# Fitting a minibinder to a MaoC-like domain

How can a small protein cover an oily patch while also satisfying the polar groups around it? This site on a MaoC-like domain-containing protein from a Deltaproteobacteria bacterium mixes methionines and aromatic rings with arginines, hydroxyls and the backbone of a β-strand. The starting binder meets it with three helices and a strand, 75 residues in all.

Target: MSKRVTFDSVEVGDELPVLSLTLSAQEVKRYAEAANMPGARFMSDEEAKAEGLPGQIAPGNMSMALFSRMITDWCPEAWLARLSCTFRGLVHPNRALTLRGVITEKHASDHGNFVECDLVLEGSDGDRWVTGTATVRLPAQAV

Starting binder: MSSKQSLALILTDALLEALEKGDDPEEIKEEAKEKFNAYFGEIDDEEVDEMLNAFADFIEEAESSDEDFDIEIEL

Predicted complex (target, then binder):
Amino acid sequence: MSKRVTFDSVEVGDELPVLSLTLSAQEVKRYAEAANMPGARFMSDEEAKAEGLPGQIAPGNMSMALFSRMITDWCPEAWLARLSCTFRGLVHPNRALTLRGVITEKHASDHGNFVECDLVLEGSDGDRWVTGTATVRLPAQAV
Amino acid sequence: MSSKQSLALILTDALLEALEKGDDPEEIKEEAKEKFNAYFGEIDDEEVDEMLNAFADFIEEAESSDEDFDIEIEL
């Protein structure tokens, strides 16, 4: 069981816990509906192929939400102050996805204790479908 | 506006969490709204839709371009 994550408990080069999952077609469709993303490409393989895509895709905001989940699973007290993403490829349902993160900087200031993270969402073959960086405020060690 | 982007990201993350509990999009939106309101004060259904639509437009533009997409989350 992991200890509570705090600014003092982490170092540059530390890896965040890996988040592994598979999104179902139904989950992607329902997320897109709830997120007001009416694009046919998010609804089914058939509709996505009619638009010239290889199949159903997850909307980019779902990928960003997964980065946020990875960070809050790692440190529930964390505050995600900034997230930057590059959408390099399409994220498809029913495929194994792996989200990884690594701490690249630590800095403390009058405004809080922050780390910078490099993030990636990759497919099972290592293709990086979404890359990103985040600025994350971490709690102090004192409870 | 960057504050709207920040709130929309938090709301869309709440949508992801709510998805695990239910299958009905309207119930998912309602649960996400409740989670959002626990942290940031009260928004109504119209404001939820405005935030979601603004974020959806942002993401659609980012996914259709070669440029990096940056979002700052400020509370």

All structures and outcomes here are computer predictions, unconfirmed by experiment. Each candidate edits the binder and is compared with the current lead, initially the starting design.

1. With T12R in helix 1 and F69Y in the strand, computed binding goes down sharply. In the current lead, T12 forms a backbone hydrogen bond with the target's Y31, and F69 rests against the target's F87. A long, charged arginine may be hard to fit where threonine sat, but the candidate has no reliable pose, and neither edit can be singled out.

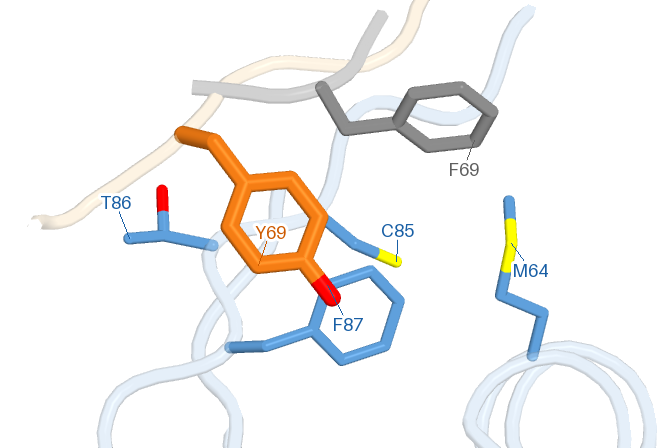
F69Y near the target's M64, C85, T86 and F87, with the variant overlaid on the earlier pose (old side chain gray, new orange, target residues blue). Dashes in these pictures mark polar contacts in a single prediction; the text follows the consensus of the predictions, so the two can differ.

2. L9F in helix 1 and A56L in helix 3 are predicted to diminish binding greatly. L9 lies against the target's L80 and L83, and A56 against its M37. Both edits keep the hydrophobic character while adding bulk, so crowding is plausible, though the model cannot place this binder with confidence.

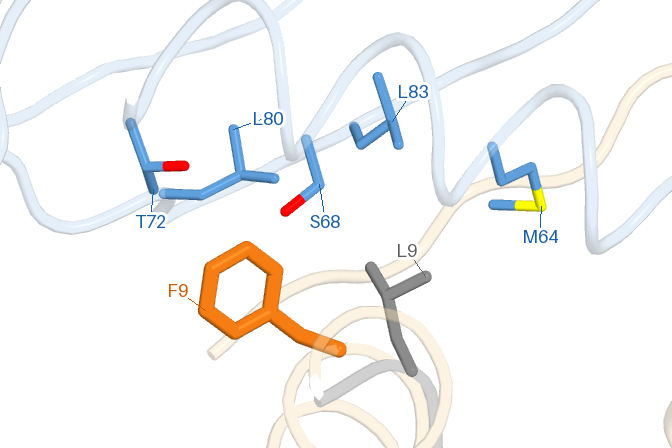
L9F with the target's M64, S68, T72, L80 and L83.

3. The helix 1 pair T12N and L19Y is predicted to be deleterious. Asparagine puts an amide beside the target's Y31, while tyrosine replaces a leucine nestled against the target's E27, R30 and Y31. Either could fit poorly, and the pose is too uncertain to say which.

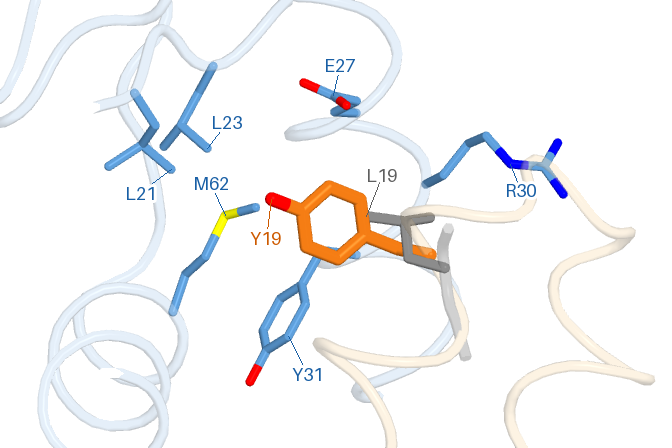
L19Y with the target's L21, L23, E27, R30, Y31 and M62.

4. D13E, alone in helix 1, is predicted to boost binding. Aspartate only leans on the target's S68. Glutamate, one methylene longer, hydrogen-bonds to the target's S68, T72 and R69 backbone, and lies along S68 and R69. With charge unchanged, reach is the likely advantage, even though the binder's D23 lets go of the target's R30. This becomes the current lead.

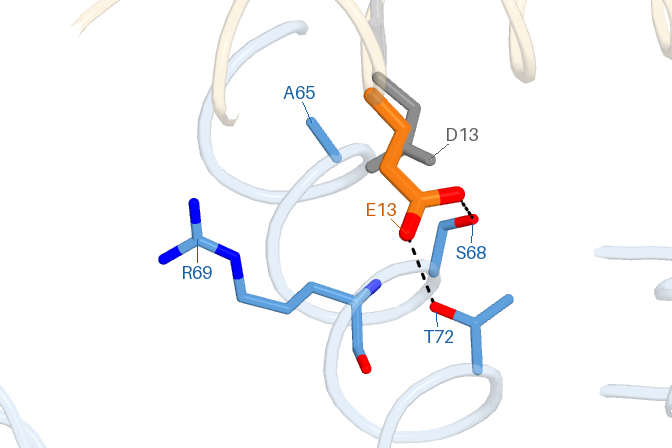
D13E with the target's A65, S68, R69 and T72.

5. Computed binding goes down with L52M in helix 3 and E72H in the strand. L52 sits against the target's A35 and N36, which methionine only grazes. E72 forms a salt bridge with the target's R82, and the largely neutral histidine loses it. New contacts from the binder's T12 and E60 apparently do not compensate.

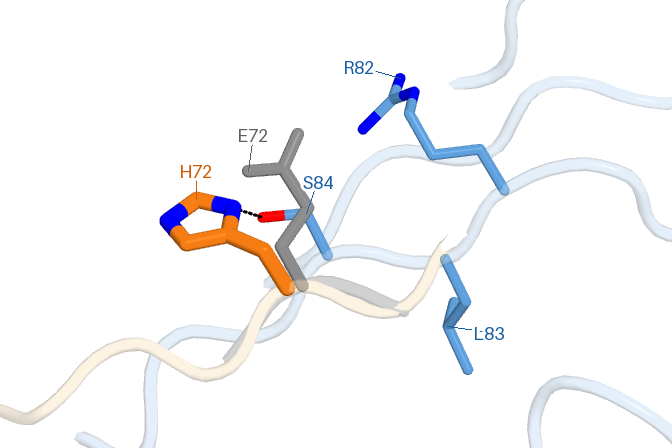
E72H with the target's R82, L83 and S84.

6. E63D in helix 3 and I71V in the strand are predicted to be beneficial. D63 keeps the hydrogen bond to the target's G60 backbone, adds a backbone hydrogen bond with its R41, and settles against its F42 and P59. V71 gives up contact with the target's F87 but retains M64 and the backbone pairing with C85. The binder's I59 and A62 now reach that F87, suggesting that the shorter side chains let helix 3 sit more snugly. Both edits carry forward.

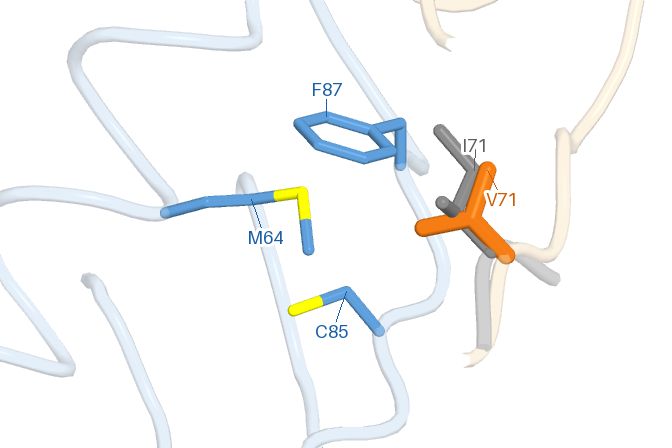
I71V with the target's M64, C85 and F87.

7. L15V in helix 1 is predicted to be neutral. Leucine touches the target's Y31, A34 and A35, and the smaller valine keeps Y31 and A34. The A35 contact appears dispensable here, perhaps offset as the binder's D23 returns to the target's R30. The current lead keeps leucine.

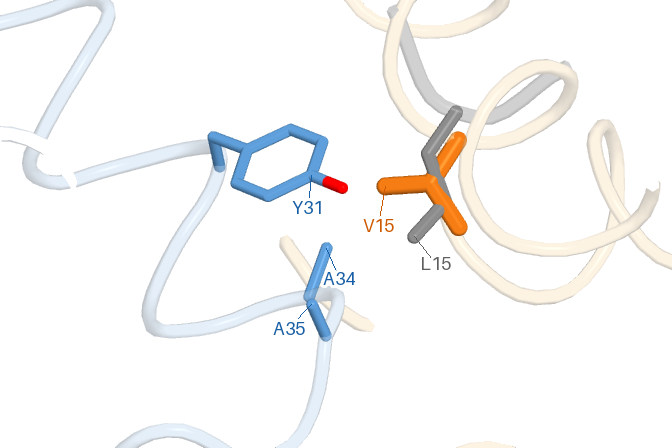
L15V with the target's Y31, A34 and A35.

8. Together, N53S and I59M in helix 3 and D70S in the strand are predicted to diminish binding. Serine seems too short to keep N53's hydrogen bond to the target's N36. M59 adds the target's N61 to isoleucine's contacts, while S70 still hydrogen-bonds to the target's T86 but no longer packs against it. The binder's F69 also slips off the target's F87, leaving several possible causes.

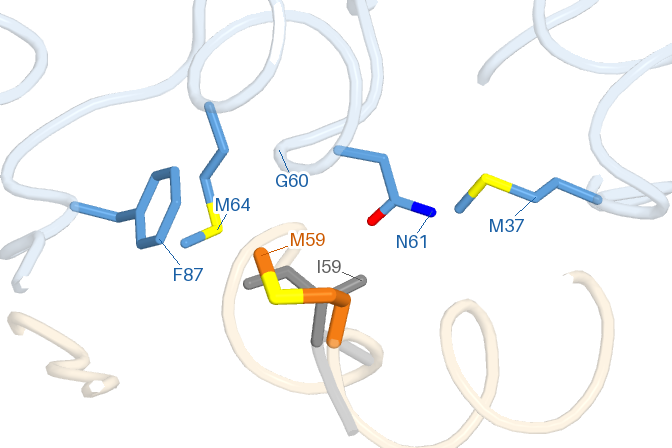
I59M with the target's M37, G60, N61, M64 and F87.

9. With T12A in helix 1 and F40Y in helix 2, computed binding goes up. Alanine loses the backbone hydrogen bond with the target's Y31 and only brushes Y31, N61 and A65. Y40 rests on the target's W79, as phenylalanine did. These contacts do not explain the gain, though elsewhere the binder's L9 picks up the target's L83, and E72 gains a hydrogen bond to the target's S84. The pair joins the current lead.

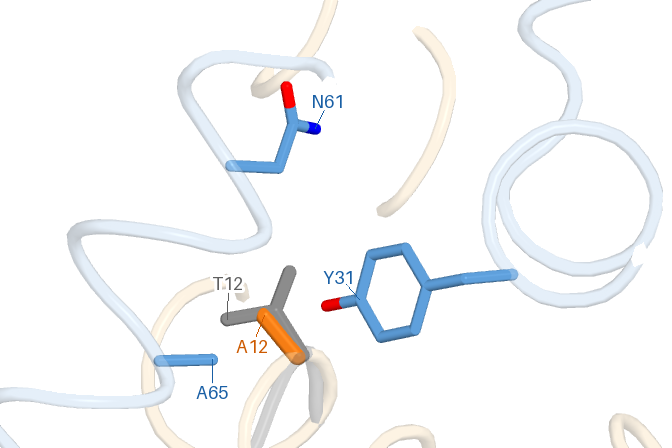
T12A with the target's Y31, N61 and A65.

10. D63S in helix 3 and E67Y in the following loop are predicted to be strongly deleterious. Serine removes the carboxylate that sits by the target's F42, P59 and G60, and tyrosine adds a ring where glutamate scarcely met the target's F87. Losing the well-connected aspartate is a reasonable suspect, but there is no dependable pose to check.

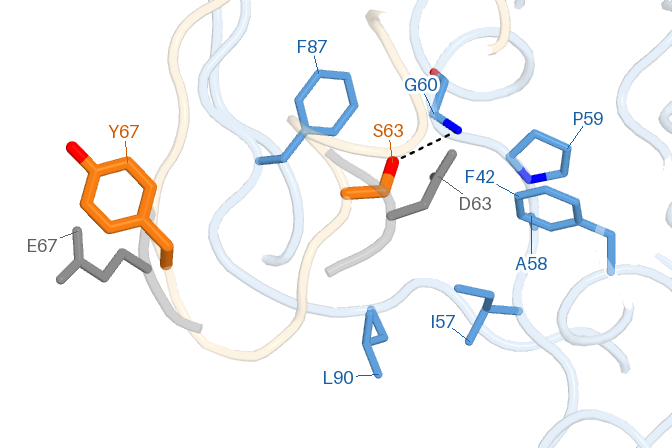
D63S and E67Y with the target's F42, I57, A58, P59, G60, F87 and L90.

11. Computed binding goes down steeply with L9F and L16A in helix 1 plus D70P in the strand. Phenylalanine may crowd L9's place against the target's M64, S68 and L83. Alanine removes most of a side chain lodged among the target's Y31, M62, A65 and L66. Proline replaces a hydrogen-bonding partner of the target's T86 and generally disrupts strands. With the pose unresolved, all three remain suspects.

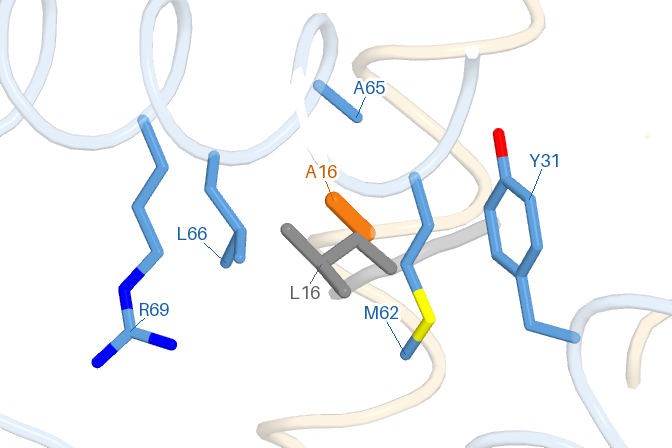
L16A with the target's Y31, M62, A65, L66 and R69.

12. L16V and L19K, both in helix 1, are predicted to diminish binding severely. Valine may underfill L16's hydrophobic pocket, and lysine brings a positive charge to L19's spot against the target's R30 and Y31, inviting repulsion from the arginine. Both explanations are tentative, since no trustworthy pose emerges.

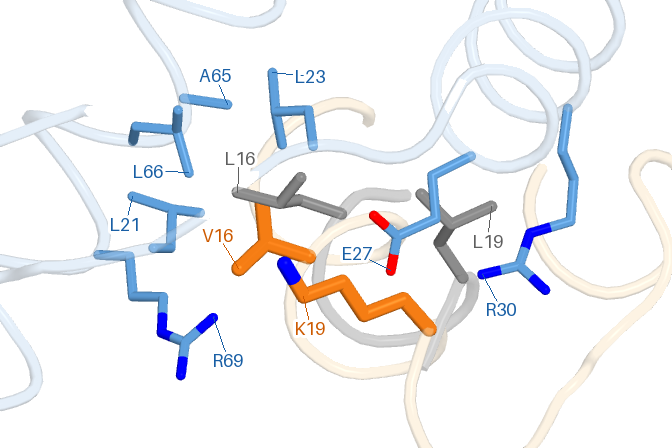
L16V and L19K with the target's L21, L23, E27, R30, A65, L66 and R69.

13. D68N in the loop and I73H in the strand send computed binding far down. Neutral asparagine loses D68's salt bridge to the target's R88. H73 keeps the backbone pairing with the target's L83 and still touches its M64, but a polar ring probably suits methionine less well than isoleucine does. The binder's D70, E72 and L75 also lose contacts, suggesting that the whole strand loosens.

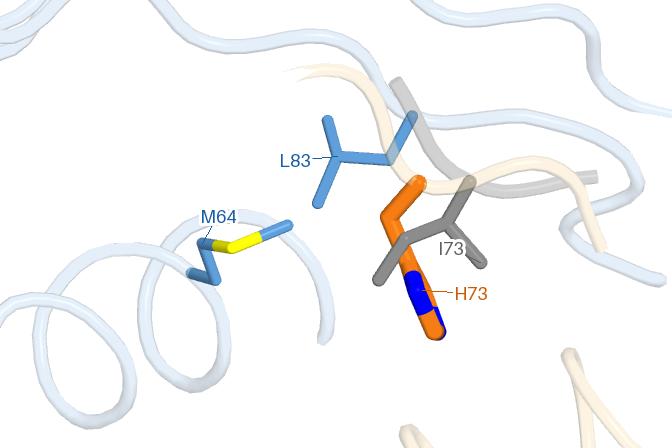
I73H with the target's M64 and L83.

14. A12T and E13D in helix 1, with D63E in helix 3, are predicted to be highly deleterious. All three restore starting residues. T12 regains its backbone hydrogen bond with the target's Y31, but D13 no longer reaches the target's R69 or T72, and E63 keeps only its bond to the target's G60. The two acids are evidently not interchangeable: position 13 seems to need the longer one and position 63 the shorter.

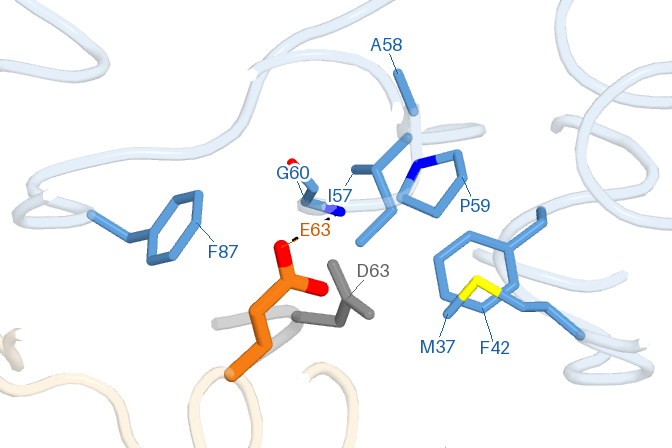
D63E with the target's M37, F42, I57, A58, P59, G60 and F87.

15. Pairing L15I in helix 1 with D63E in helix 3 is predicted to diminish binding greatly. I15 preserves leucine's contacts with the target's Y31, A34 and A35. E63, however, finds no stable partner, and the neighboring A62 leaves the target's F87. This points to the longer acid as the likelier cause.

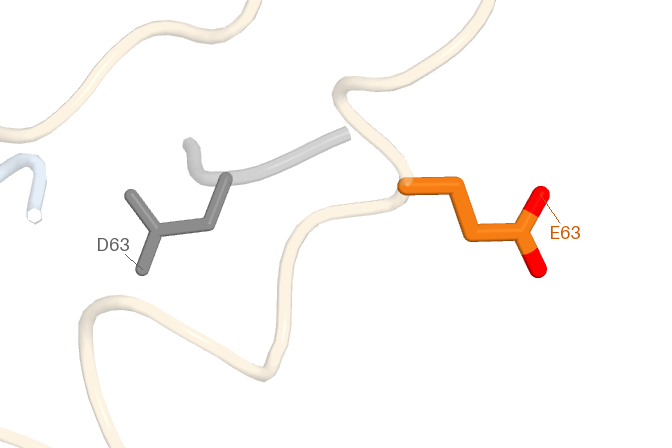
D63E with the old binder overlaid on the new pose, where no target residue is near enough to draw.

16. I10L and L15I in helix 1, with F69Y in the strand, are predicted to boost binding. L10 stays on the target's W79, and I15 on its Y31, A34 and A35. Y69 keeps its backbone pairing with the target's F87 but loses the packing there. The gain may be indirect, as the binder's A12 now packs against the target's Y31 and F58 against the target's M64. All three edits are kept. Since L15I and F69Y are tolerated here, suspicion shifts toward D63E in candidate 15 and T12R in candidate 1, although the backgrounds differ.

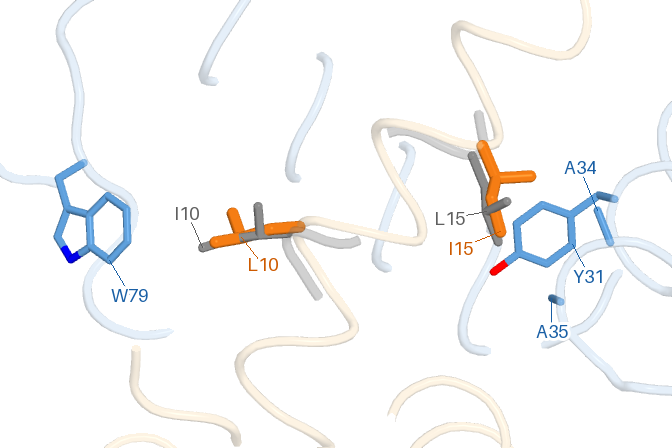
L15I and I10L with the target's Y31, A34, A35 and W79.

Candidate 16 is the best design overall, with a confidently modelled interface and predicted binding far above that of the start. It carries I10L, T12A, D13E, L15I, F40Y, E63D, F69Y and I71V.

Final binder: MSSKQSLALLLAEAILEALEKGDDPEEIKEEAKEKFNAYYGEIDDEEVDEMLNAFADFIEEADSSDEDYDVEIEL

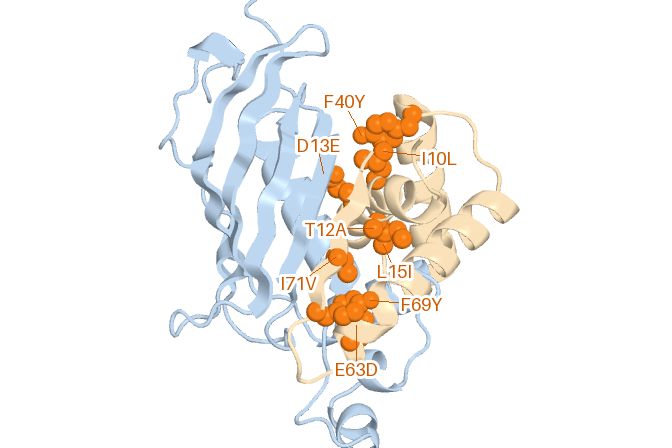
The final complex, with the target pale blue, the binder pale orange and side chains changed from the start as orange spheres.

So what does this target want? Along binder helix 1, the predictions favor aliphatic side chains: leucine at 9, 16 and 19, and leucine, isoleucine or valine at 15, covering the target's surface around Y31, A34, M62 and A65. Position 12 does well with a small residue. Glutamate at 13, reaching the target's S68 and T72, is the only improvement isolated by a single edit.

In helix 3, they favor L52 and N53 beside the target's N36, and a short aspartate at 63 against the target's F42, P59 and G60. The binder's strand pairs with the target's backbone, with aliphatic residues at 71 and 73 facing the target's M64, and acids at 68 and 72 meeting the target's R88 and R82.

Most cautions come from combined edits and are therefore provisional. The predictions favor avoiding extra bulk at binder positions 9, 12 and 56, a smaller residue at 16, lysine or tyrosine at 19, glutamate or serine at 63, proline in the strand, and loss of the acids that meet the target's arginines.